Side-chain swaps in a minibinder against a bacterial HTH gntR-type domain-containing protein

The target was a bacterial HTH gntR-type domain-containing protein.

Target sequence: MWHIEPEKGPIYAQIAAEVKRMLARGELAPGGKLPSARTLAEEARVNPNTVVHAYAELEREGITETRRGLGTFVREDVDVEAIRRSELEAAARAYLRTARALGVDLDAAREVLKEVADAP

Starting binder sequence: MIYKEMKKIAKKFAKYSKEGDDDAIKKLIKEVEDPELQAAFYFLKQYFYTYGDKNADNVDEVYDIAKEFYEYLLKQ

Predicted starting complex, target first:
């Protein structure tokens, strides 16, 4: 459900990224309600303040709005395609950083991606 | 000075919280110029909306939480 790997970076950023991925996949729609921060914290086994931080960042980015007494909602005007592109771009940059660290040039890195994409 | 600005914003936040004026709170935070200070007040808003806002009209409480999170952000 909530896939958290503390060793891979800040937990709040991973929660925010998962919300964005749910939007990109259509599992969460514009206007949709997110779980309460307490519920998410229980399910992900994280500190509730970490979820508070993640939801605050999503609102700062214009993706969600928290309504007093009602919860946190995806904004109706969110640009899902822009979110999908941004998430893909972030993943690509992370991949290329890893490739550079391994001494793999761009052409080889692109070939690895093609091979992975063709594998079942 | 950033802490003077923080206290000024905290006073307005507390005032608008007492009035129940959520639109004023949203506008106040959106207009904060310092990125880390703005992030601290988005956290503060989400914090009170998560745990209950009975202390959200208390200027000292609002300021203390904002200051703590602002300083946390600077360490990142």
């Amino acid at each position: 459900m909530w896939h958290i790997e503390p060793e891979k970076g800040p937990i709040y950023a991973q929660i925010a990224a998962e919300v964005k991925r749910m939007l990109a996949r259509g599992e969460l729609a514009p206007g949709g309600k997110l779980p309460s921060a307490r519920t998410l914290a229980e399910e992900a086994r994280v500190n509730p303040n970490t979820v508070v931080h993640a939801y605050a960042e999503l609102e700062r980015e214009g993706i969600t709005e928290t309504r007093r007494g009602l919860g946190t909602f995806v904004r109706e005007d969110v640009d899902v395609e822009a979110i999908r592109r941004s998430e893909l771009e972030a993943a690509a940059r992370a991949y290329l950083r890893t490739a550079r660290a391994l001494g793999v040039d761009l052409d080889a890195a692109r070939e690895v991606l093609k091979e992975v994409a063709d594998a079942p | 000075m950033i802490y003077k600005e923080m206290k000024k914003i905290a006073k307005k936040f507390a005032k608008y919280s007492k009035e129940g004026d959520d639109d004023a709170i949203k506008k106040l935070i959106k207009e904060v110029e310092d990125p880390e200070l703005q992030a601290a007040f988005y956290f503060l808003k989400q914090y009170f909306y998560t745990y209950g806002d009975k202390n959200a009209d208390n200027v000292d409480e609002v300021y203390d939480i904002a200051k703590e999170f602002y300083e946390y952000l600077l360490k990142q």

Nothing here rests on measured binding; every structure and outcome was predicted.

1. Alanine 39 to arginine, in helix 3 of the binder, gave a better predicted binder than the starting design. Ala39 had rested against the target's Arg60. Arg39 kept that contact and reached further, forming a salt bridge with the target's Glu57 and a hydrogen bond to its Tyr12. These gains apparently outweighed both the like charge of Arg60 and the loss of hydrogen bonds from binder Pro35 and Gln38 to target Arg60, and from binder Tyr51 to the backbone of target Asn49. The swap was carried forward.

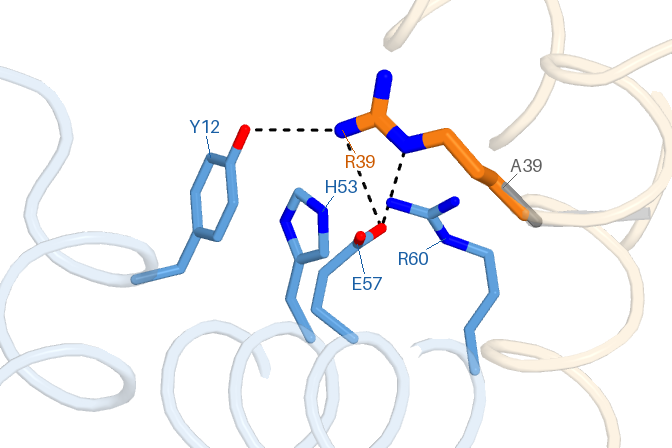
Alanine 39 to arginine, with the old side chain in gray, the new one in orange and target residues Tyr12, His53, Glu57 and Arg60 in blue. Here and below, any dashes link polar atoms that lie close in one sampled model; the discussion ignores those that don't recur across predictions.

2. The glutamine 46 to tryptophan swap in helix 3 severely compromised predicted affinity compared with the best design so far. Gln46 had nestled among the target's Val52, Tyr55, Ala56 and Thr66, hydrogen bonding to the last. Tryptophan touched Ala37, Val52 and Thr66 on the target but gave up Tyr55, Ala56 and the hydrogen bond, while binder Lys45 lost its bond to the Thr66 backbone. The indole was probably too bulky for this site, and the swap was dropped.

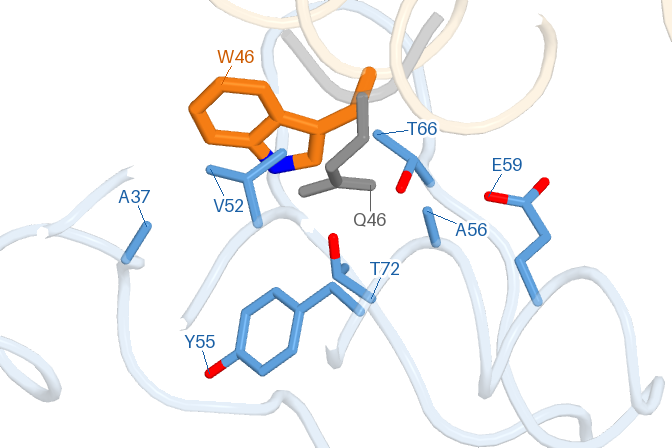
Glutamine 46 to tryptophan, with target residues including Ala37, Val52, Tyr55, Ala56 and Thr66.

3. In the phenylalanine 43 to asparagine variant, modelled target binding was greatly diminished. Phe43, in helix 3, had lain against the target's Val52 and His53. Asparagine hydrogen bonded to His53 and touched target Ala56 but no longer reached Val52, and binder Lys45 again let go of the target's Thr66 backbone. A new polar contact seemed a poor trade for a ring covering nonpolar surface. Phe43 stayed.

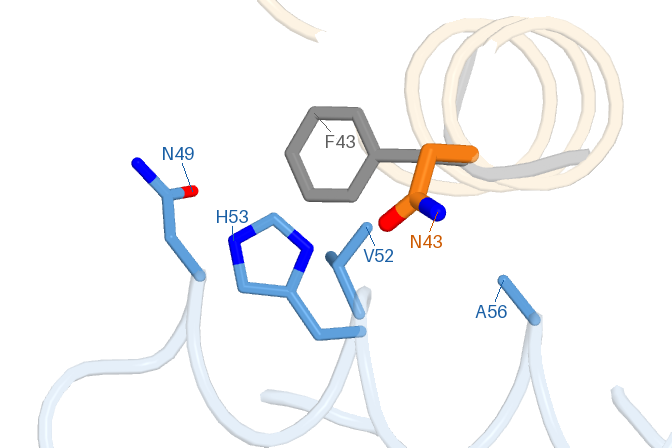
Phenylalanine 43 to asparagine, with target Asn49, Val52, His53 and Ala56.

4. Tyrosine 42 to serine, also in helix 3, made a far poorer predicted binder than the best design so far. Tyr42 had spanned the target's Ala56, Glu59 and Arg60. The variant could not be placed reliably on the target, so its contacts were unknown, but serine was presumably too short to replace the ring's broad face. The swap was not kept.

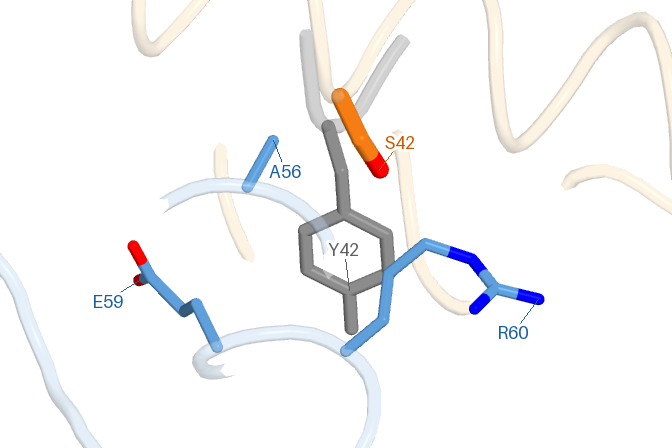
Tyrosine 42 to serine, with target Ala56, Glu59 and Arg60.

5. The aspartate 53 to tryptophan swap, in a binder loop, lowered computed affinity for the target. Asp53 had formed a salt bridge with target Arg68, whereas tryptophan only leaned against it. Binder Leu73 picked up target His53, but binder Arg39, Tyr51 and Phe69 lost their respective links to target Tyr12, Val52 and His53. The missing charge pair, these wider shifts or both could have been responsible. Asp53 was retained.

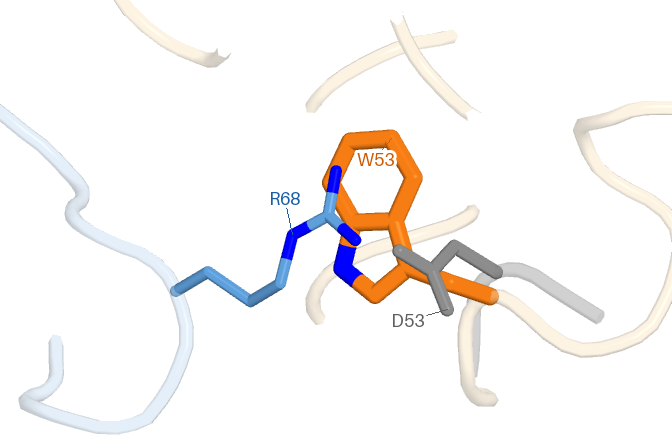
Aspartate 53 to tryptophan, beside target Arg68.

6. With tyrosine 42 changed to arginine, predicted target binding fell sharply. The tyrosine's contacts with target Ala56, Glu59 and Arg60 gave way to a complex too uncertain to interpret. Arginine could in principle have paired with Glu59, but would also have brought a positive charge near Arg60. Taken with the serine result, this suggested that length could not stand in for a flat ring. Tyr42 stayed.

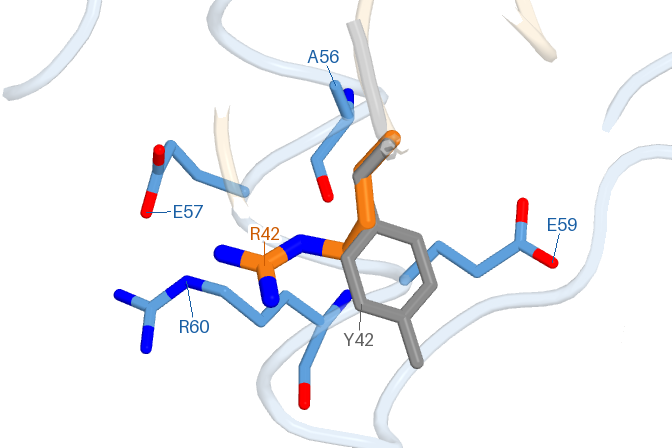
Tyrosine 42 to arginine, with the variant laid onto the earlier design's pose beside target Ala56, Glu57, Glu59 and Arg60.

7. Tyrosine 72 to phenylalanine, in helix 4, gave a binder predicted to be on par with the best design so far. Either ring only grazed the target's His53, so the hydroxyl appeared to contribute little. Binder Tyr51 gained contact with target Pro48 and a hydrogen bond to the backbone of target Asn49, without evident benefit. The swap was not adopted.

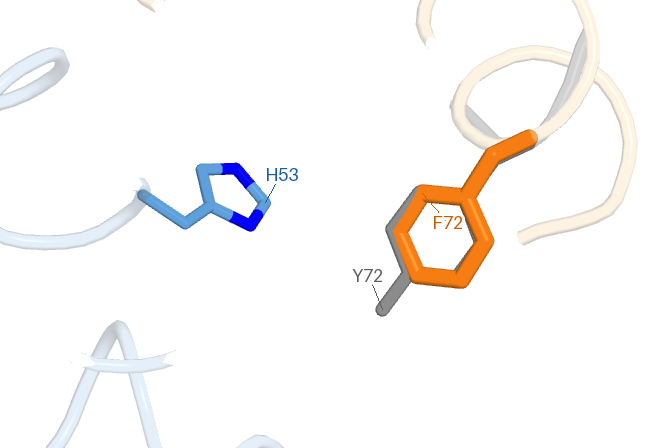
Tyrosine 72 to phenylalanine, near target His53.

8. The tyrosine 42 to glutamine swap badly compromised predicted affinity and was discarded. No dependable binding arrangement emerged to show what replaced the contacts with target Ala56, Glu59 and Arg60. A neutral amide had now fared as poorly as a small hydroxyl and a long cation, pointing to a need for the aromatic ring, or at least its nonpolar bulk.

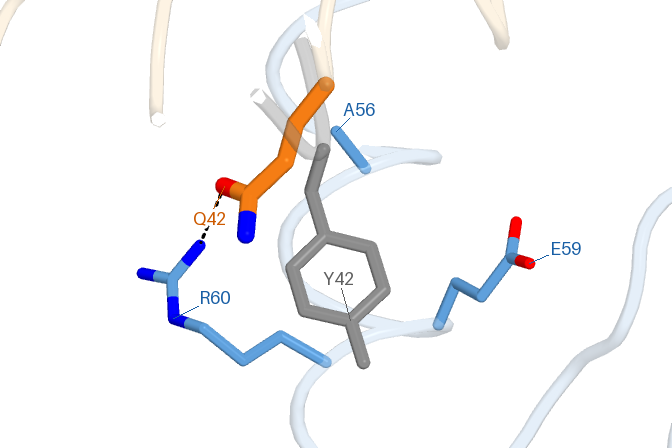
Tyrosine 42 to glutamine, with target Ala56, Glu59 and Arg60.

9. In the phenylalanine 69 to isoleucine variant, computed target binding was preserved. Phe69, in helix 4, had rested on target His53, while isoleucine made no lasting contact. Binder Tyr51 engaged target Pro48 and Asn49 more fully, but binder Arg39 lost its hydrogen bond to target Tyr12 and binder Gln46 left target Ala56. Either the changes balanced or the ring's contact mattered little. Phe69 was left in place.

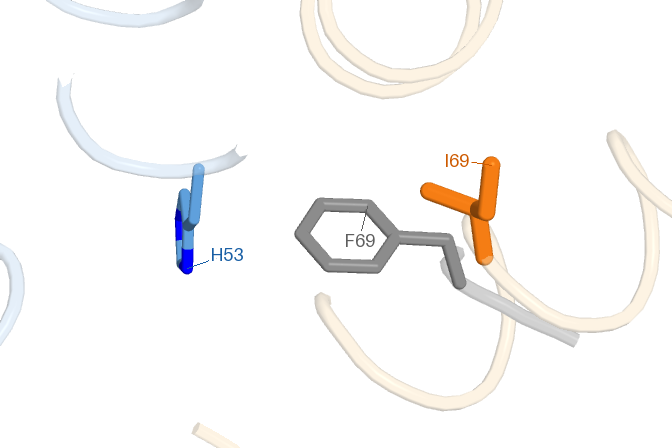
Phenylalanine 69 to isoleucine, near target His53.

10. Aspartate 22 to serine, in helix 2, left predicted binding level with the best design so far. Asp22's salt bridge with target Arg68 dwindled to a glancing touch, while binder Tyr51 gained contacts with target Pro48 and the Asn49 backbone. The bridge seemed dispensable, perhaps because binder Asp53 still paired with the same arginine. The swap was not carried forward.

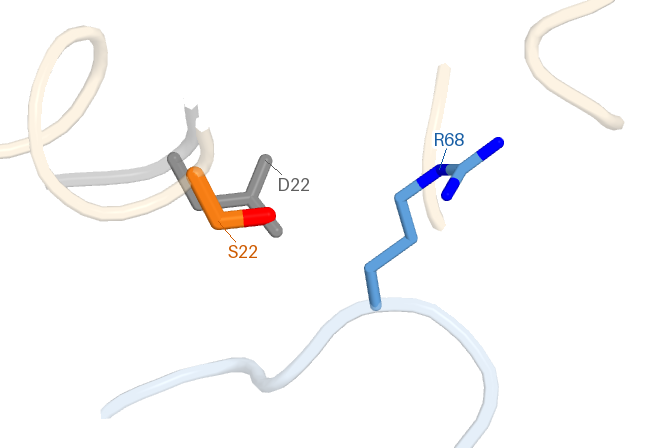
Aspartate 22 to serine, beside target Arg68.

11. The phenylalanine 43 to tyrosine swap spared modelled affinity for the target. Tyrosine covered target Val52 and His53 as phenylalanine had, and binder Tyr51 added a hydrogen bond to the target's Asn49 backbone. Set against the asparagine variant, this implied that the ring was what counted, with room for a hydroxyl but no reward for it. Phe43 remained.

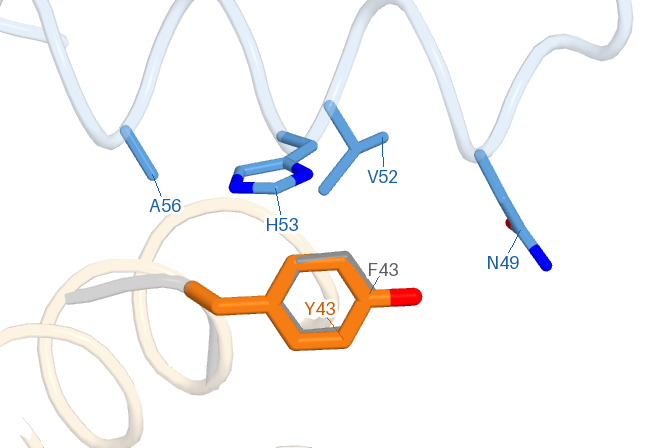
Phenylalanine 43 to tyrosine, with target Asn49, Val52, His53 and Ala56.

12. With glutamine 46 changed to phenylalanine, expected target binding was much weaker. Glutamine had fitted against target Val52, Tyr55, Ala56 and Thr66, but this variant had no trustworthy position on the target. As with tryptophan, a large rigid ring probably kept helix 3 from seating properly, however well its nonpolar character matched the surroundings. The swap was rejected.

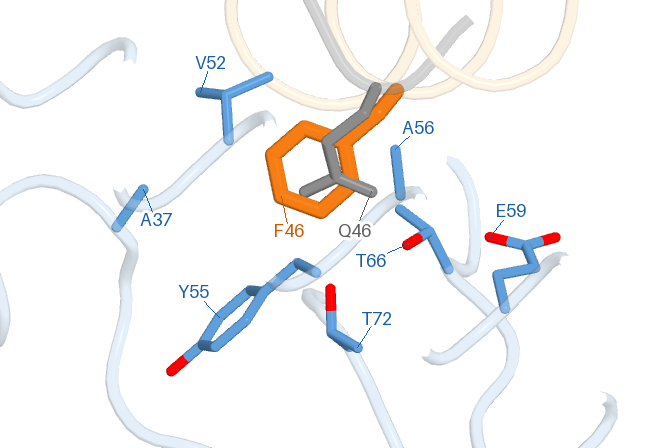
Glutamine 46 to phenylalanine, with target residues including Val52, Tyr55, Ala56 and Thr66.

13. Arginine 39 to aspartate produced a far poorer predicted binder than the best design so far. It removed the side chain that had bonded to target Tyr12 and Glu57 and lain along Arg60, and no reliable complex was obtained. Although an acid might have seemed a natural partner for Arg60, aspartate was probably repelled by Glu57 and too short to reach Tyr12. Arg39 was kept.

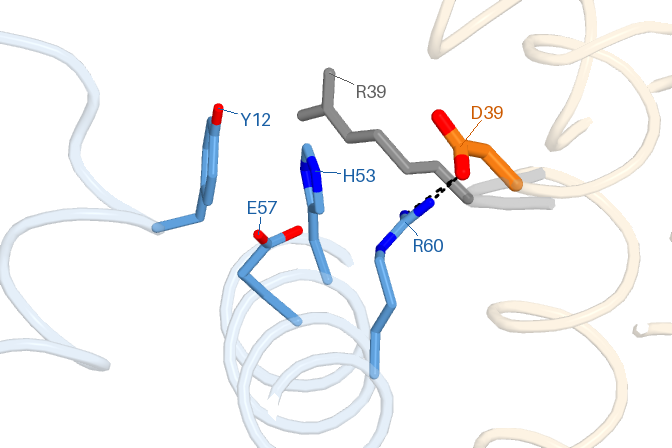
Arginine 39 to aspartate, with target Tyr12, His53, Glu57 and Arg60.

14. The aspartate 22 to tyrosine swap left computed affinity about where it was. In place of the salt bridge, tyrosine lay against target Arg68 and hydrogen bonded to it, and binder Asp53 also made closer contact with that arginine. Meanwhile binder Lys45 lost its bond to the target's Thr66 backbone, and binder Tyr49 lost touch with target Arg67. With aspartate, serine and tyrosine all faring alike, the position looked permissive. Asp22 stayed.

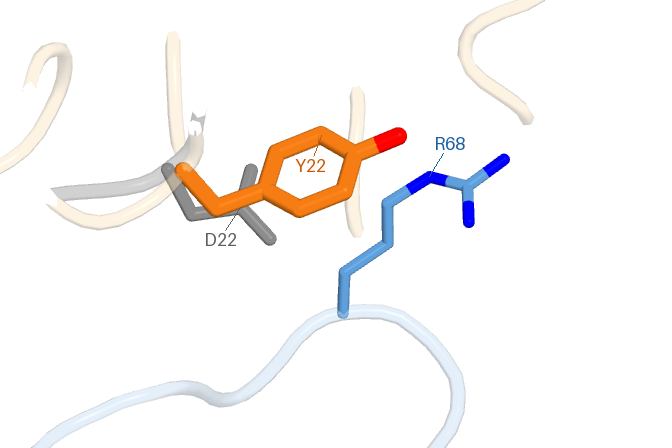
Aspartate 22 to tyrosine, beside target Arg68.

15. In the glutamine 46 to valine variant, predicted target binding was enhanced over the best design so far. Valine gave up the hydrogen bond to target Thr66 but still fitted against Val52, Tyr55, Ala56 and Thr66. Binder Lys45 now pressed against target Glu59, and binder Tyr49 gained a hydrogen bond to target Arg68 and a backbone-to-backbone bond with target Gly69. Binder Tyr42 and Thr50 parted from target Ala56 and Val52, respectively. A compact hydrophobic group plausibly suited this largely nonpolar patch without the crowding expected of tryptophan or phenylalanine. Val46 was carried forward alongside Arg39.

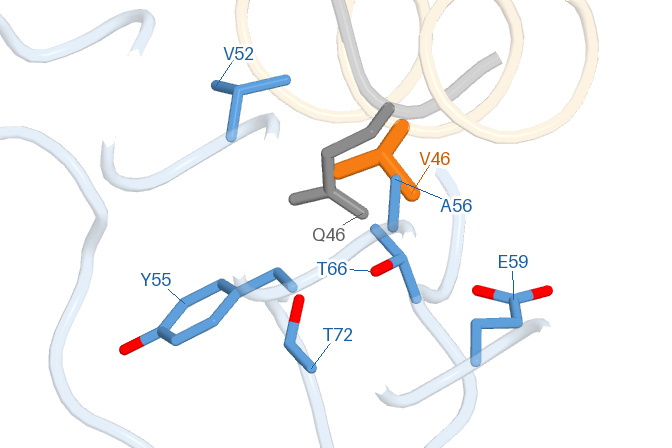
Glutamine 46 to valine, with target residues including Val52, Tyr55, Ala56 and Thr66.

16. Isoleucine 65 to phenylalanine, in helix 4, yielded a binder predicted to match the best design so far, which now included Val46. Neither side chain touched the target consistently, and no contacts changed elsewhere, so the added bulk apparently had no bearing on the interface. The swap was set aside.

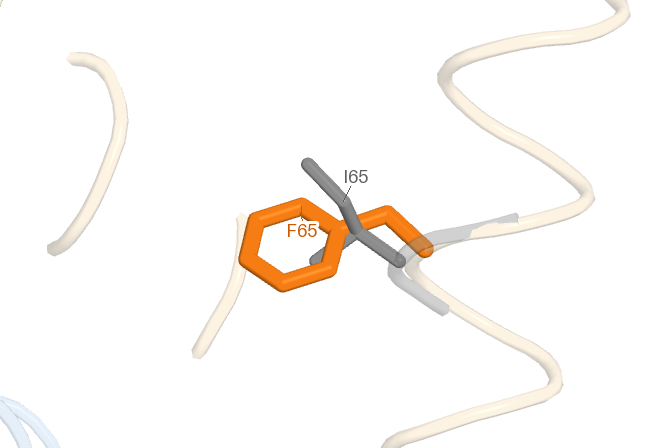
Isoleucine 65 to phenylalanine, with no target residue close enough to be drawn.

17. The aspartate 21 to asparagine swap, in a binder loop, spared predicted affinity for the target. Neither residue held a stable contact with it, which probably explained why removing the negative charge made so little difference. Asp21 was retained.

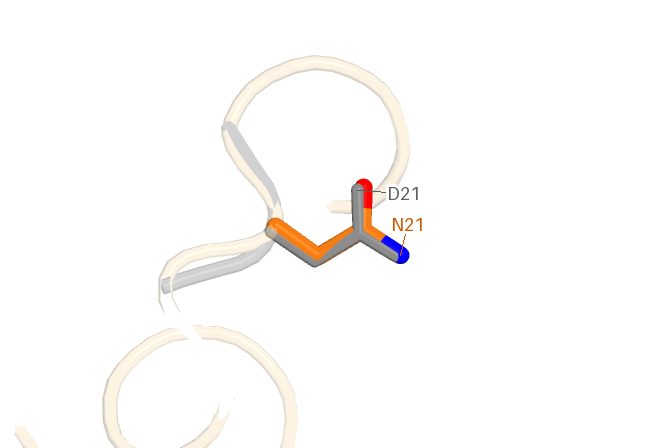
Aspartate 21 to asparagine, with no target residue near enough to appear.

The best design overall combined alanine 39 to arginine with glutamine 46 to valine. It was predicted to bind far better than the starting design, and its interface was modelled with confidence.

Final binder sequence: MIYKEMKKIAKKFAKYSKEGDDDAIKKLIKEVEDPELQRAFYFLKVYFYTYGDKNADNVDEVYDIAKEFYEYLLKQ

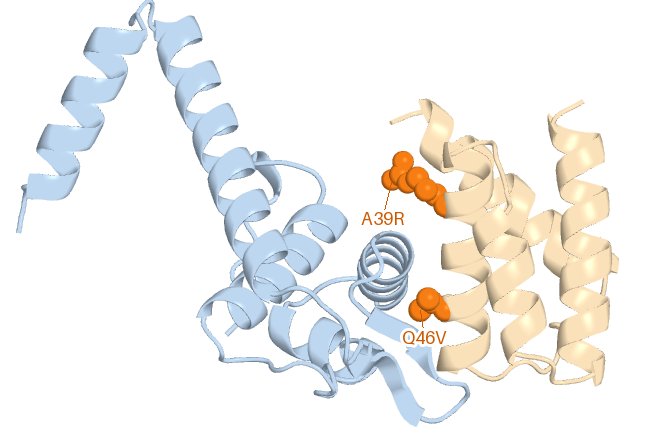
The whole final complex, with the target in pale blue, the binder in pale orange and the changed side chains, Arg39 and Val46, as orange spheres.

The predictions favored an interface carried by binder helix 3, especially positions 39, 42, 43 and 46. Position 39 did best with a long, positive arginine reaching target Glu57 and Tyr12, despite the nearby Arg60. Position 42 called for tyrosine against target Glu59 and Arg60, although no other aromatic residue was tried there. Position 43 took either phenylalanine or tyrosine over target Val52 and His53. Position 46 preferred a small, nonpolar valine among target Val52, Tyr55, Ala56 and Thr66.

Around that core, the predictions favored aspartate over tryptophan at binder position 53, opposite target Arg68, and were indifferent to the swaps tried at binder positions 21, 22, 65, 69 and 72. Binder Lys26 and Lys45 paired with target Glu65 and Glu59, binder Tyr49 lay along target Thr66 to Gly69, and binder Tyr51 met target Asn49 and Val52, but none of these was varied, so their importance remained untested. The binder changes to avoid, on these predictions, were an acid at 39, a polar or charged nonaromatic residue at 42, a small polar residue at 43 and a bulky aromatic ring at 46.